Interviewer: The binder covers a patch of the bacterial leucine-responsive regulatory protein where hydrophobic loop and strand residues lie beside charged helices. It is an antibody Fv, numbered sequentially along each chain.

Target: MIRGYRAHLDPGCLGFNFSALVFVTMREGDRQAVEAFENAMLDIPQVIQAQRLFGDPDYLLHVIARDLPAFQRLYDERLSALPGVQRLTSTLVMKSVVQDRPFLPL

Starting design: VH: QVQLVQSGAEVKKPGASVKVSCKAFGYDSNSLGMHWVRQAPGQGLEWVGWIHLFTTNTKYAQKFQGRVTMTRDTSISTAYMELSRLRSDDTAVYYCARSEIEDYHWSLGVWGQGTMVTVSS VL: DIQMTQSPSSVSASVGDRVTIACRASQDIRKYLNWYQQRPGKAPQLLIYAADNLESGVPSRFSGSGSGTDFTLTINSLQPEDFATYYCQQNRRSPYTFGGGTKLEIK

Predicted complex (target, then binder):
């Protein structure tokens, strides 16, 4: 069954022309460390998607910003300060080929 | 320069609901979050919650959990706060507020003019 | 939740005086602390963000300091327009709680 529709917003249409995938490796994997990280990450509005991964790295974050300087400030001020992080690895998104495309026969 | 314009004052009876709107005007339509803050007469500021304007995720202060719903309509640059099961101590000015353009420190630099909600029998 | 305690709750001062307002967080908020000014009948206005950064257009007589749990707003050489209520707010973790406010009155 195809459920209706869900508006899919392109960050670029909203003035957020920079997108990065941030891979997170946690120093510790215990429940307390995981809860602290996830709660802190939820307070960063530029993170528009976050997934816990099986294996290494531990998380994938989809991060948007207006531009590279804005991403750098976000990285320095908030991402690098997330609790329990051993390593952050950022990869630029060159192109969004397909994203959460709804089944809309129109 | 962003401006936030809120809906007009409301008078409600206990048990009713109120829905306050907050429309954004100006260049900075790309803010990621809208906060709601209230102030009872003669009292301090109280954070009600916020809505992520892109993902629609919400967070509410515990005392409002279950009574408040925050929504938005990006096509008209408008955020809403609905508070249900009103009681007399919900009488307050309700403000919407957000950061300008990009705010990695999440400060509230832009405020609406406030909406007075009066709850009385 | 992080509780924010402001002191004093009110202060009387004269034009030209120096005033210091304190704000204490119940747990470490690093420098995630904002200060707001609210004049009677008006919406709050941001004065200081990240503990010690002046918002654009704010006079240099305002300054902020502190980190961790203890924070201070200082107003040097008070002006007539500075008689208002001042609030701190933490924004490290939701709920983004405010202090109880400090009312600054003309003597």
């Amino acid at each position: 069954m195809i459920r209706g529709y869900r508006a899919h917003l392109d960050p670029g249409c909203l003035g957020f022309n920079f997108s990065a995938l941030v891979f997170v490796t946690m120093r510790e994997g215990d429940r307390q460390a995981v809860e602290a990280f996830e709660n802190a990450m939820l307070d960063i509005p530029q993170v528009i998607q976050a997934q816990r991964l099986f294996g290494d790295p531990d998380y994938l974050l989809h991060v948007i910003a207006r531009d590279l300087p804005a991403f750098q400030r976000l990285y320095d001020e908030r991402l690098s300060a997330l609790p329990g992080v051993q390593r952050l690895t950022s990869t630029l998104v060159m192109k969004s080929v397909v994203q959460d495309r709804p089944f809309l026969p129109l | 320069q962003v401006q936030l314009v809120q809906s007009g004052a409301e008078v409600k009876k206990p048990g009713a609901s109120v829905k306050v709107s907050c429309k954004a005007f100006g260049y900075d339509s790309n803010s990621l979050g809208m906060h709601w803050v209230r102030q009872a007469p003669g009292q301090g500021l109280e954070w009600v919650g916020w809505i992520h304007l892109f993902t629609t995720n919400t967070k509410y202060a515990q005392k409002f959990q279950g009574r408040v719903t925050m929504t938005r309509d990006t096509s008209i640059s408008t955020a809403y706060m609905e508070l249900s099961r009103l009681r007399s101590d919900d009488t307050a000015v309700y403000y919407c507020a957000r950061s300008e353009i990009e705010d990695y420190h999440w400060s509230l630099g832009v405020w609406g003019q406030g909406t007075m909600v009066t709850v009385s029998s | 939740d992080i509780q924010m305690t402001q002191s004093p709750s009110s202060v009387s001062a004269s034009v030209g005086d120096r005033v210091t307002i304190a704000c204490r967080a119940s747990q470490d908020i690093r420098k995630y602390l904002n200060w707001y000014q609210q004049r009677p009948g008006k919406a709050p206005q941001l004065l200081i963000y990240a503990a010690d950064n002046l918002e654009s257009g704010v006079p240099s007589r305002f300054s902020g300091s502190g980190s961790g749990t203890d924070f201070t707003l200082t107003i040097n050489s008070l002006q007539p327009e500075d008689f208002a209520t001042y609030y701190c707010q933490q924004n490290r973790r939701s709920p983004y709680t405010f202090g109880g406010g400090t009312k600054l009155e003309i003597k």

Designer: All structures and binding effects here are computed, not measured. I label binder residues VH or VL; unlabelled residues belong to the target.

Interviewer: Is VL S94Y favourable or unfavourable for binding?

Designer: Unfavourable, by prediction. In CDR-L3, VL Ser94 hydrogen-bonds to Asp43 through both backbone and side chain. The tyrosine cannot be placed reliably, so I can only infer that a small hydroxyl suits this carboxylate better than a bulky ring.

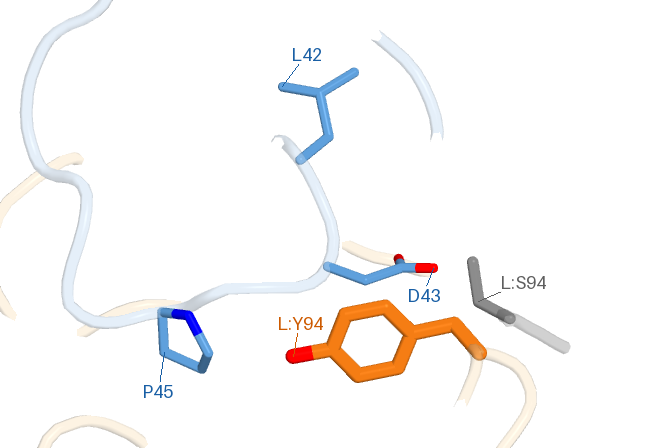
VL S94Y, with the old side chain gray, the new one orange, and target Leu42, Asp43 and Pro45 blue. Throughout, dashed lines are the polar contacts of just the one model drawn; the discussion ignores those that don't recur across predictions.

Interviewer: Compared with the running best, does VH N30I improve binding?

Designer: No, predicted binding is on a par. This CDR-H1 asparagine rests against Phe16, and isoleucine also reaches Leu14. Contacts shift elsewhere too, with no net benefit, so the starting design stays.

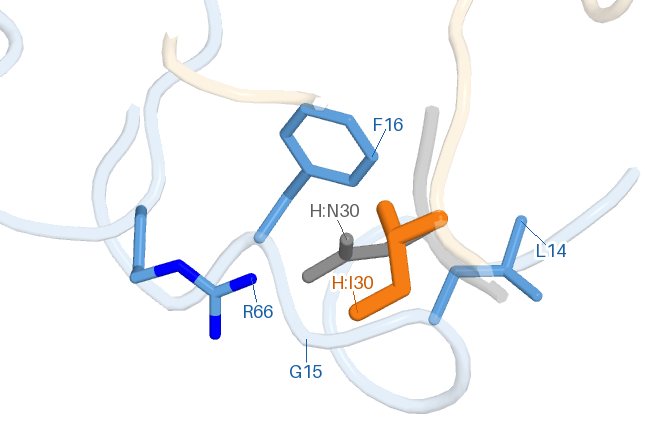
VH N30I beside target Leu14, Phe16 and Arg66.

Interviewer: Is VL Y32F bad news for binding?

Designer: No, good news: modelled binding rises, and the substitution is kept. The CDR-L1 ring still lies against Arg78 but loses its hydrogen bond to the Glu77 backbone, while VH Glu102 gains a salt bridge to Arg66. Perhaps the hydroxyl's bond does not repay the cost of shedding water.

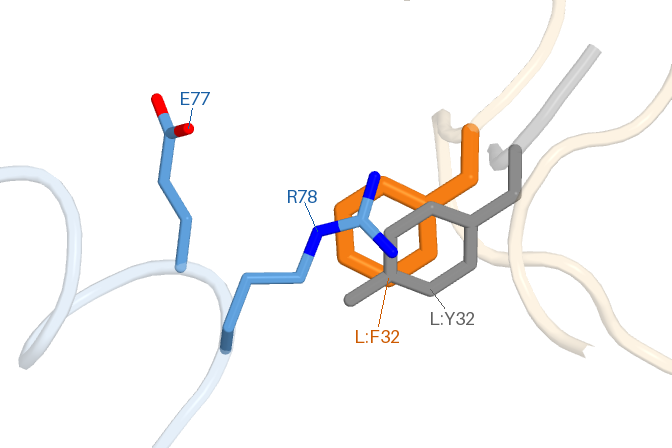
VL Y32F beside target Glu77 and Arg78.

Interviewer: What's the verdict on VH H52F?

Designer: Favourable: predicted binding improves, making this the running best. In CDR-H2, phenylalanine gives up histidine's hydrogen bond to the Pro45 backbone but stays against the proline, which VH Phe54 now touches too. More nonpolar cover there may outweigh contacts lost with Leu9, Phe16 and Ile48.

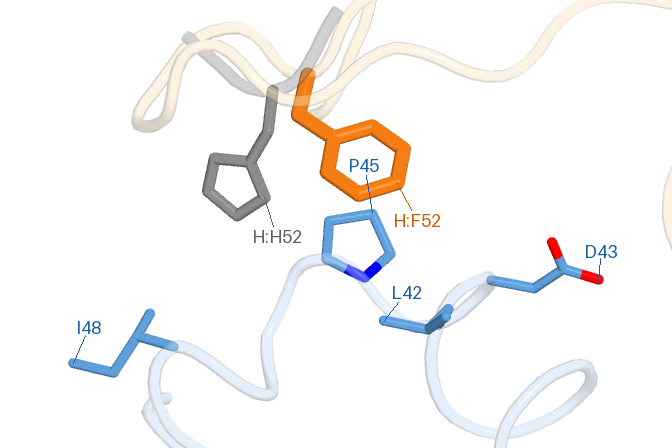
VH H52F near target Asp43, Pro45 and Ile48.

Interviewer: Is VH W50M worth it?

Designer: No, binding is predicted to fall sharply. The CDR-H2 tryptophan sits against Pro45, whereas methionine makes no lasting target contact. A broad, rigid ring probably fits against proline in a way a flexible chain cannot.

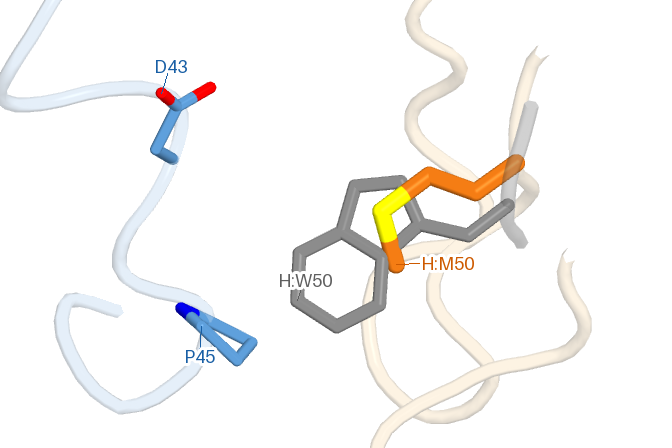
VH W50M near target Asp43 and Pro45.

Interviewer: Would you call VL R92L favourable or unfavourable?

Designer: Favourable in the predictions, and it carries forward. This CDR-L3 position keeps its backbone hydrogen bond to Arg78. Its bond to the Ala81 backbone goes, but VL Arg93 takes one up instead. Removing a positive charge near Arg78 may also help.

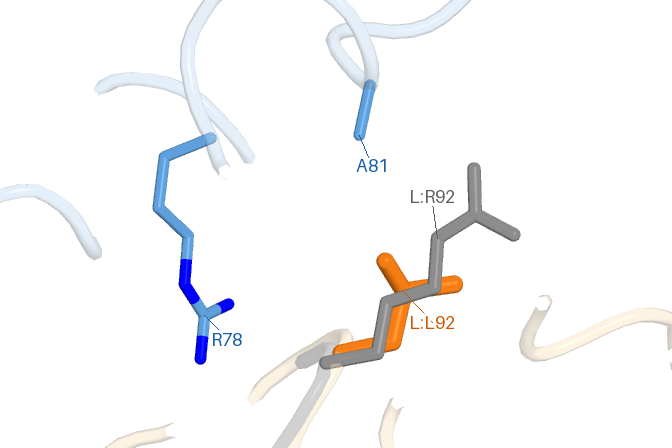
VL R92L beside target Arg78 and Ala81.

Interviewer: Does the VL R93S mutant improve on the running best?

Designer: No, predicted binding declines steeply. The CDR-L3 arginine lies against Ala40 and Pro83 and hydrogen-bonds to the Ala81 backbone. Serine only grazes Asp43 and seems too short to replace those contacts.

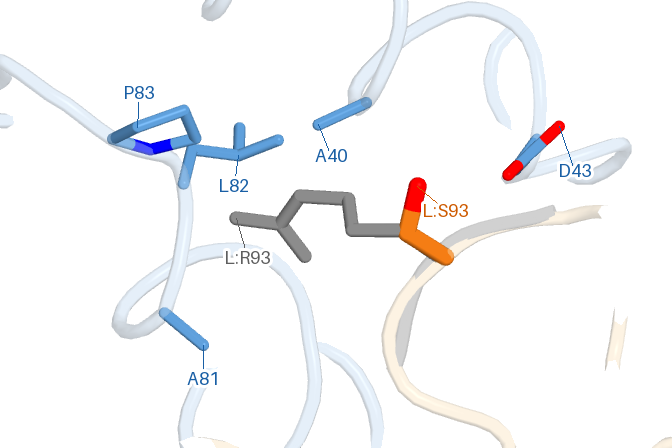
VL R93S with target Ala40, Asp43, Ala81 and Pro83.

Interviewer: Does VH S29G spell trouble for binding?

Designer: No, the prediction is neutral, and serine stays. Glycine loses this CDR-H1 position's backbone hydrogen bond to Arg66, and the VH Glu102 salt bridge to that arginine goes too. Those contacts apparently contribute little.

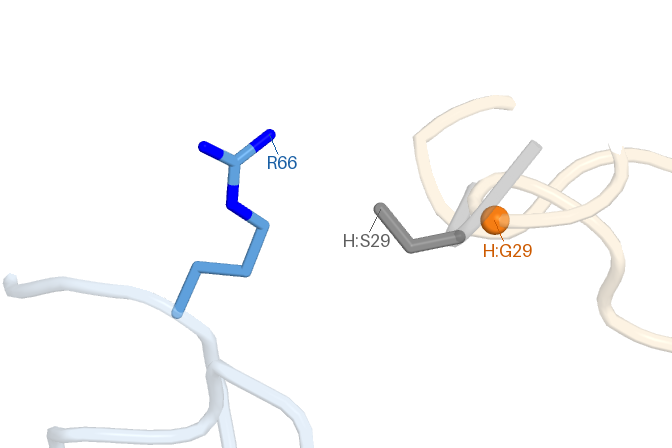
VH S29G near target Arg66.

Interviewer: What's your verdict on VL F32Y?

Designer: Unfavourable, with weaker binding expected. Tyrosine restores the hydrogen bond to the Glu77 backbone and keeps the contacts with Arg78 and Ala81. Both directions of this swap therefore favour the ring without the hydroxyl.

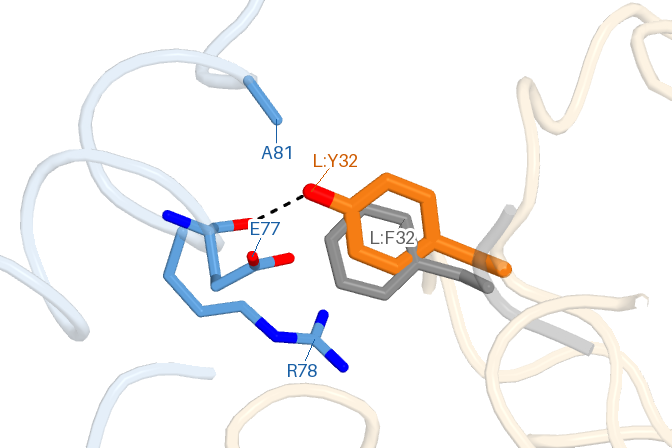
VL F32Y beside target Glu77, Arg78 and Ala81.

Interviewer: Is VH F52L worth making?

Designer: Probably not; binding is predicted to fall. Both side chains touch Pro45, so the contacts alone don't explain it. A flat ring may match the proline better than a branched chain does.

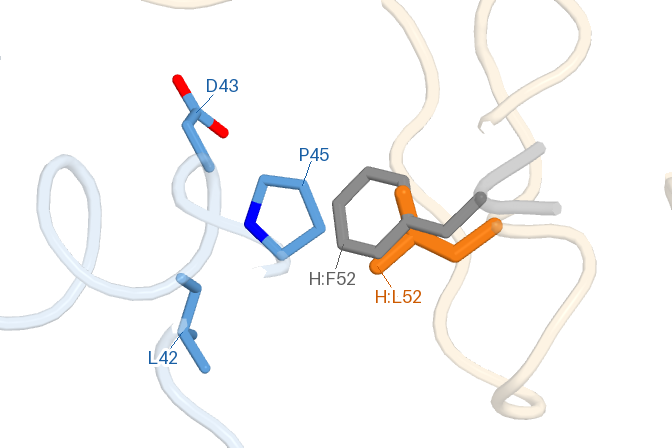
VH F52L near target Leu42, Asp43 and Pro45.

Interviewer: Is VH Y104F favourable or unfavourable?

Designer: Neither; it looks neutral in the predictions, so tyrosine stays. The CDR-H3 ring keeps its contacts with Arg73, Leu74 and Glu77, and the backbone still bonds to Arg78. A hydrogen bond to the Ala70 backbone gives way to packing there, seemingly an even trade.

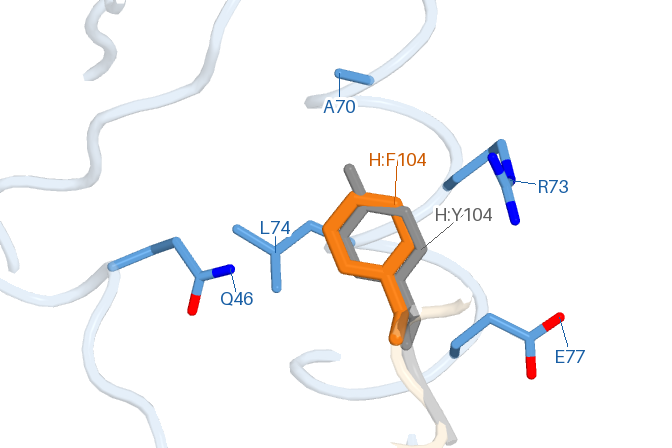
VH Y104F with target Ala70, Arg73, Leu74 and Glu77.

Interviewer: Against the running best, does VH L32T improve binding?

Designer: No, computed binding is comparable, and leucine stays. This CDR-H1 leucine leans on Pro45, while threonine only brushes it. VH Phe52 gains contact with Asp43, which may compensate.

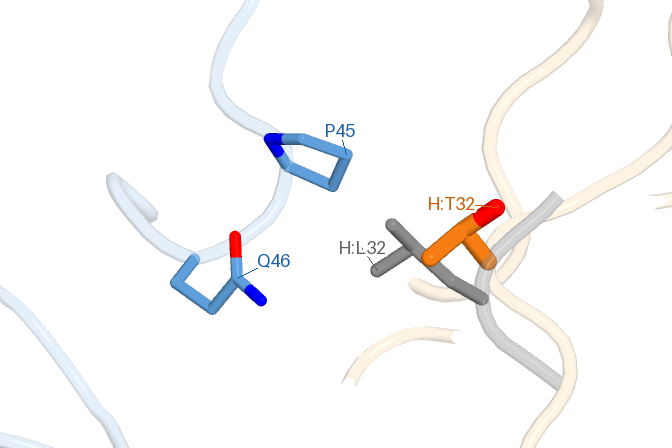
VH L32T near target Pro45 and Gln46.

Interviewer: Is VL L92V bad news?

Designer: Yes, predicted binding suffers. Valine loses the backbone hydrogen bond to Arg78, and neighbouring VL Arg93 lets go of Ala40 and Ala81. Branching so close to the backbone may disturb the lie of CDR-L3.

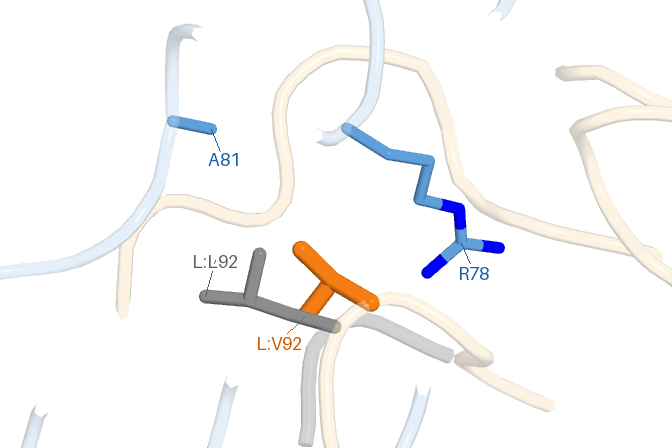
VL L92V near target Arg78 and Ala81.

Interviewer: And the verdict on VL R93I?

Designer: Unfavourable, with weaker modelled binding. Like serine, isoleucine merely skims Asp43 and loses the contacts with Ala40, Ala81 and Pro83. Hydrophobic bulk seems no substitute for arginine's reach and hydrogen bonding.

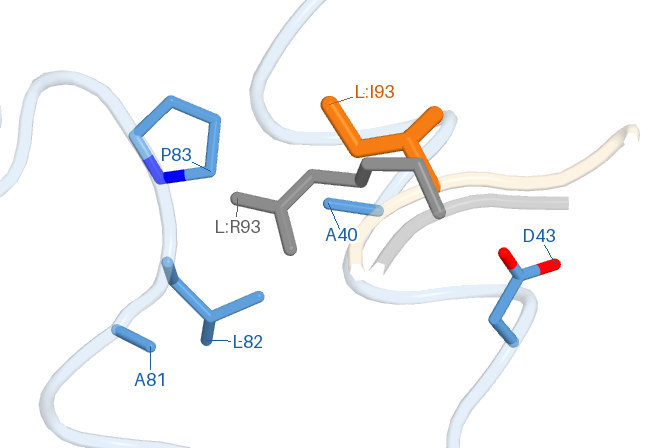
VL R93I with target Ala40, Asp43, Ala81 and Pro83.

Interviewer: Would VH W106G be worthwhile?

Designer: Probably not; binding is expected to drop. This CDR-H3 tryptophan spans Pro45 and Arg78, whereas glycine hardly reaches the arginine. Removing the ring likely leaves a gap between the target's loop and helix.

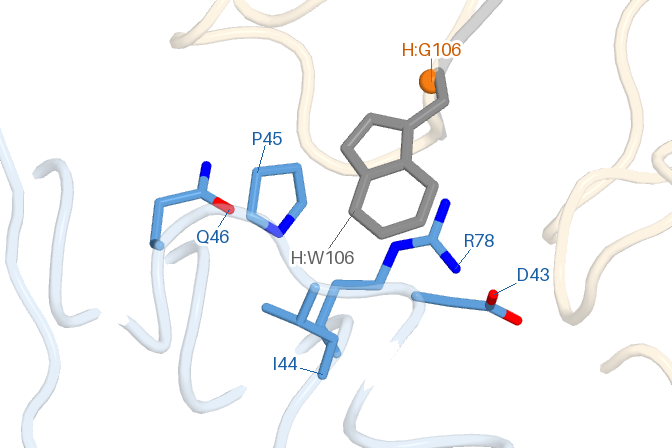
VH W106G with target Ile44, Pro45 and Arg78.

Interviewer: Favourable or unfavourable: VH S29T?

Designer: Neither; no change is predicted, so serine remains. Threonine keeps the backbone hydrogen bond to Arg66. Together with the glycine mutant, this suggests a position tolerant of small residues.

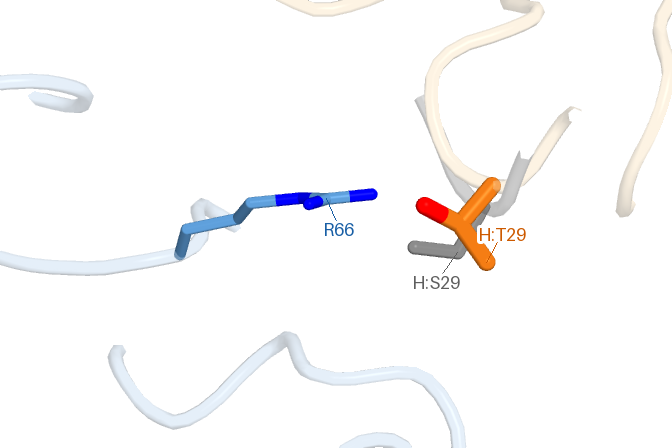
VH S29T near target Arg66.

Interviewer: Does VH F52H+S99L improve on the running best?

Designer: Yes, predicted binding improves, and both substitutions are kept. VH His52 still touches Pro45 and regains the hydrogen bond to its backbone. In CDR-H3, VH Leu99 also reaches Pro45, where serine has no stable contact. The binder shifts, bringing VH Leu32 against Phe16 and Ile64 and moving VH Phe54 from Phe16 and Pro45 to Leu9. Leucine may complete the cover around the proline, but the two substitutions arrive together, so the credit belongs to the pair.

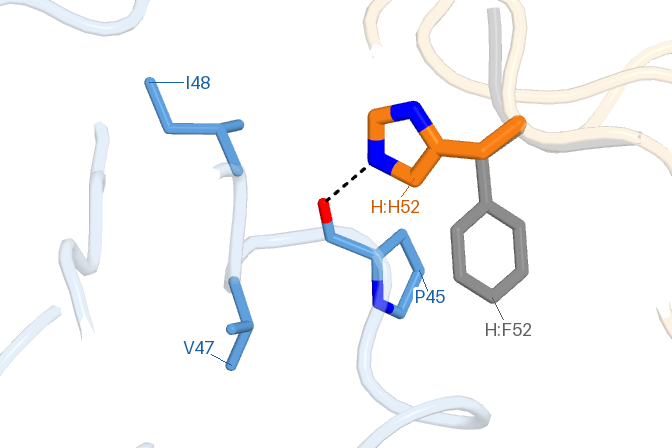
VH F52H near target Pro45, Val47 and Ile48, with the old binder laid onto the new pose.

Interviewer: On this running best, is VH Y104F bad news?

Designer: Yes, modelled binding suffers. The ring trades contact with Glu77 for Ala70, and VH Asp103 loses its salt bridge to Arg73 and its backbone hydrogen bond to Gln46. Since the same substitution is neutral in the earlier setting, the hydroxyl may help position CDR-H3 in the shifted pose.

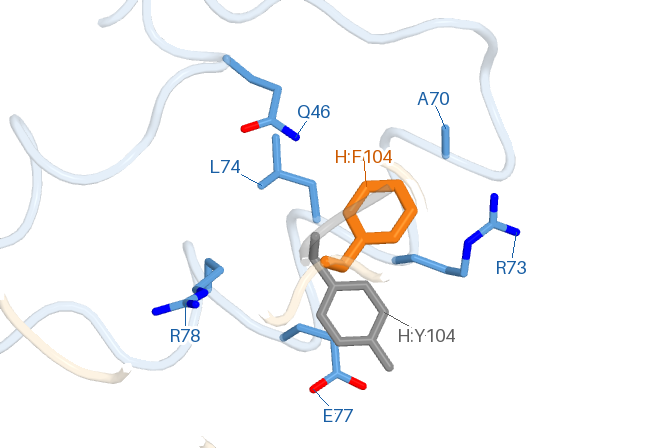
VH Y104F with target Gln46, Ala70, Arg73 and Glu77.

Interviewer: Which design ranks best overall?

Designer: The one carrying VH S99L and VL Y32F+R92L, with VH His52 as at the start. It is predicted to bind far better than the starting design, and its interface is modelled with confidence.

Final design: VH: QVQLVQSGAEVKKPGASVKVSCKAFGYDSNSLGMHWVRQAPGQGLEWVGWIHLFTTNTKYAQKFQGRVTMTRDTSISTAYMELSRLRSDDTAVYYCARLEIEDYHWSLGVWGQGTMVTVSS VL: DIQMTQSPSSVSASVGDRVTIACRASQDIRKFLNWYQQRPGKAPQLLIYAADNLESGVPSRFSGSGSGTDFTLTINSLQPEDFATYYCQQNLRSPYTFGGGTKLEIK

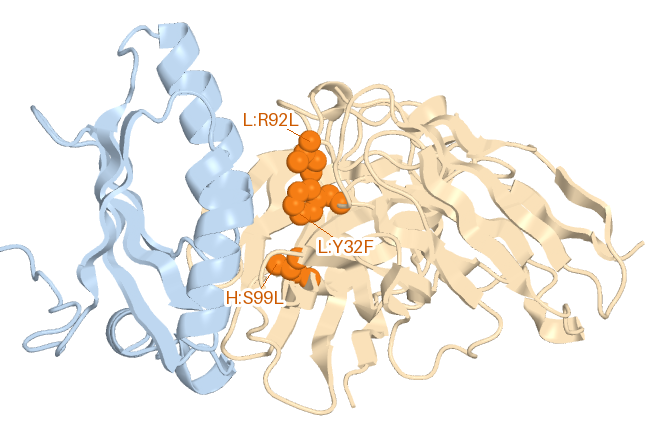
The final complex, with the target pale blue, the binder pale orange, and side chains that differ from the start as orange spheres.

Interviewer: What does this target want from a binder?

Designer: The predictions favour surrounding Pro45 with rings and nonpolar bulk: VH Trp50, VH Trp106, and VH His52 paired with VH Leu99. Asp43 suits the small hydroxyl of VL Ser94 and forms a salt bridge with VH Lys59. Along the helix from Arg73 to Arg78, they favour VH Tyr104 with its hydroxyl, VL Phe32 without one, and VL Leu92 bonding through its backbone. They also favour the long VL Arg93, although it makes no steady contact in the final pose.

They argue against shrinking either tryptophan, shortening VL Arg93, putting tyrosine at VL 94, or using valine at VL 92 or leucine at VH 52. The CDR-H1 substitutions make little predicted difference, and an extra hydrogen bond is not automatically a gain.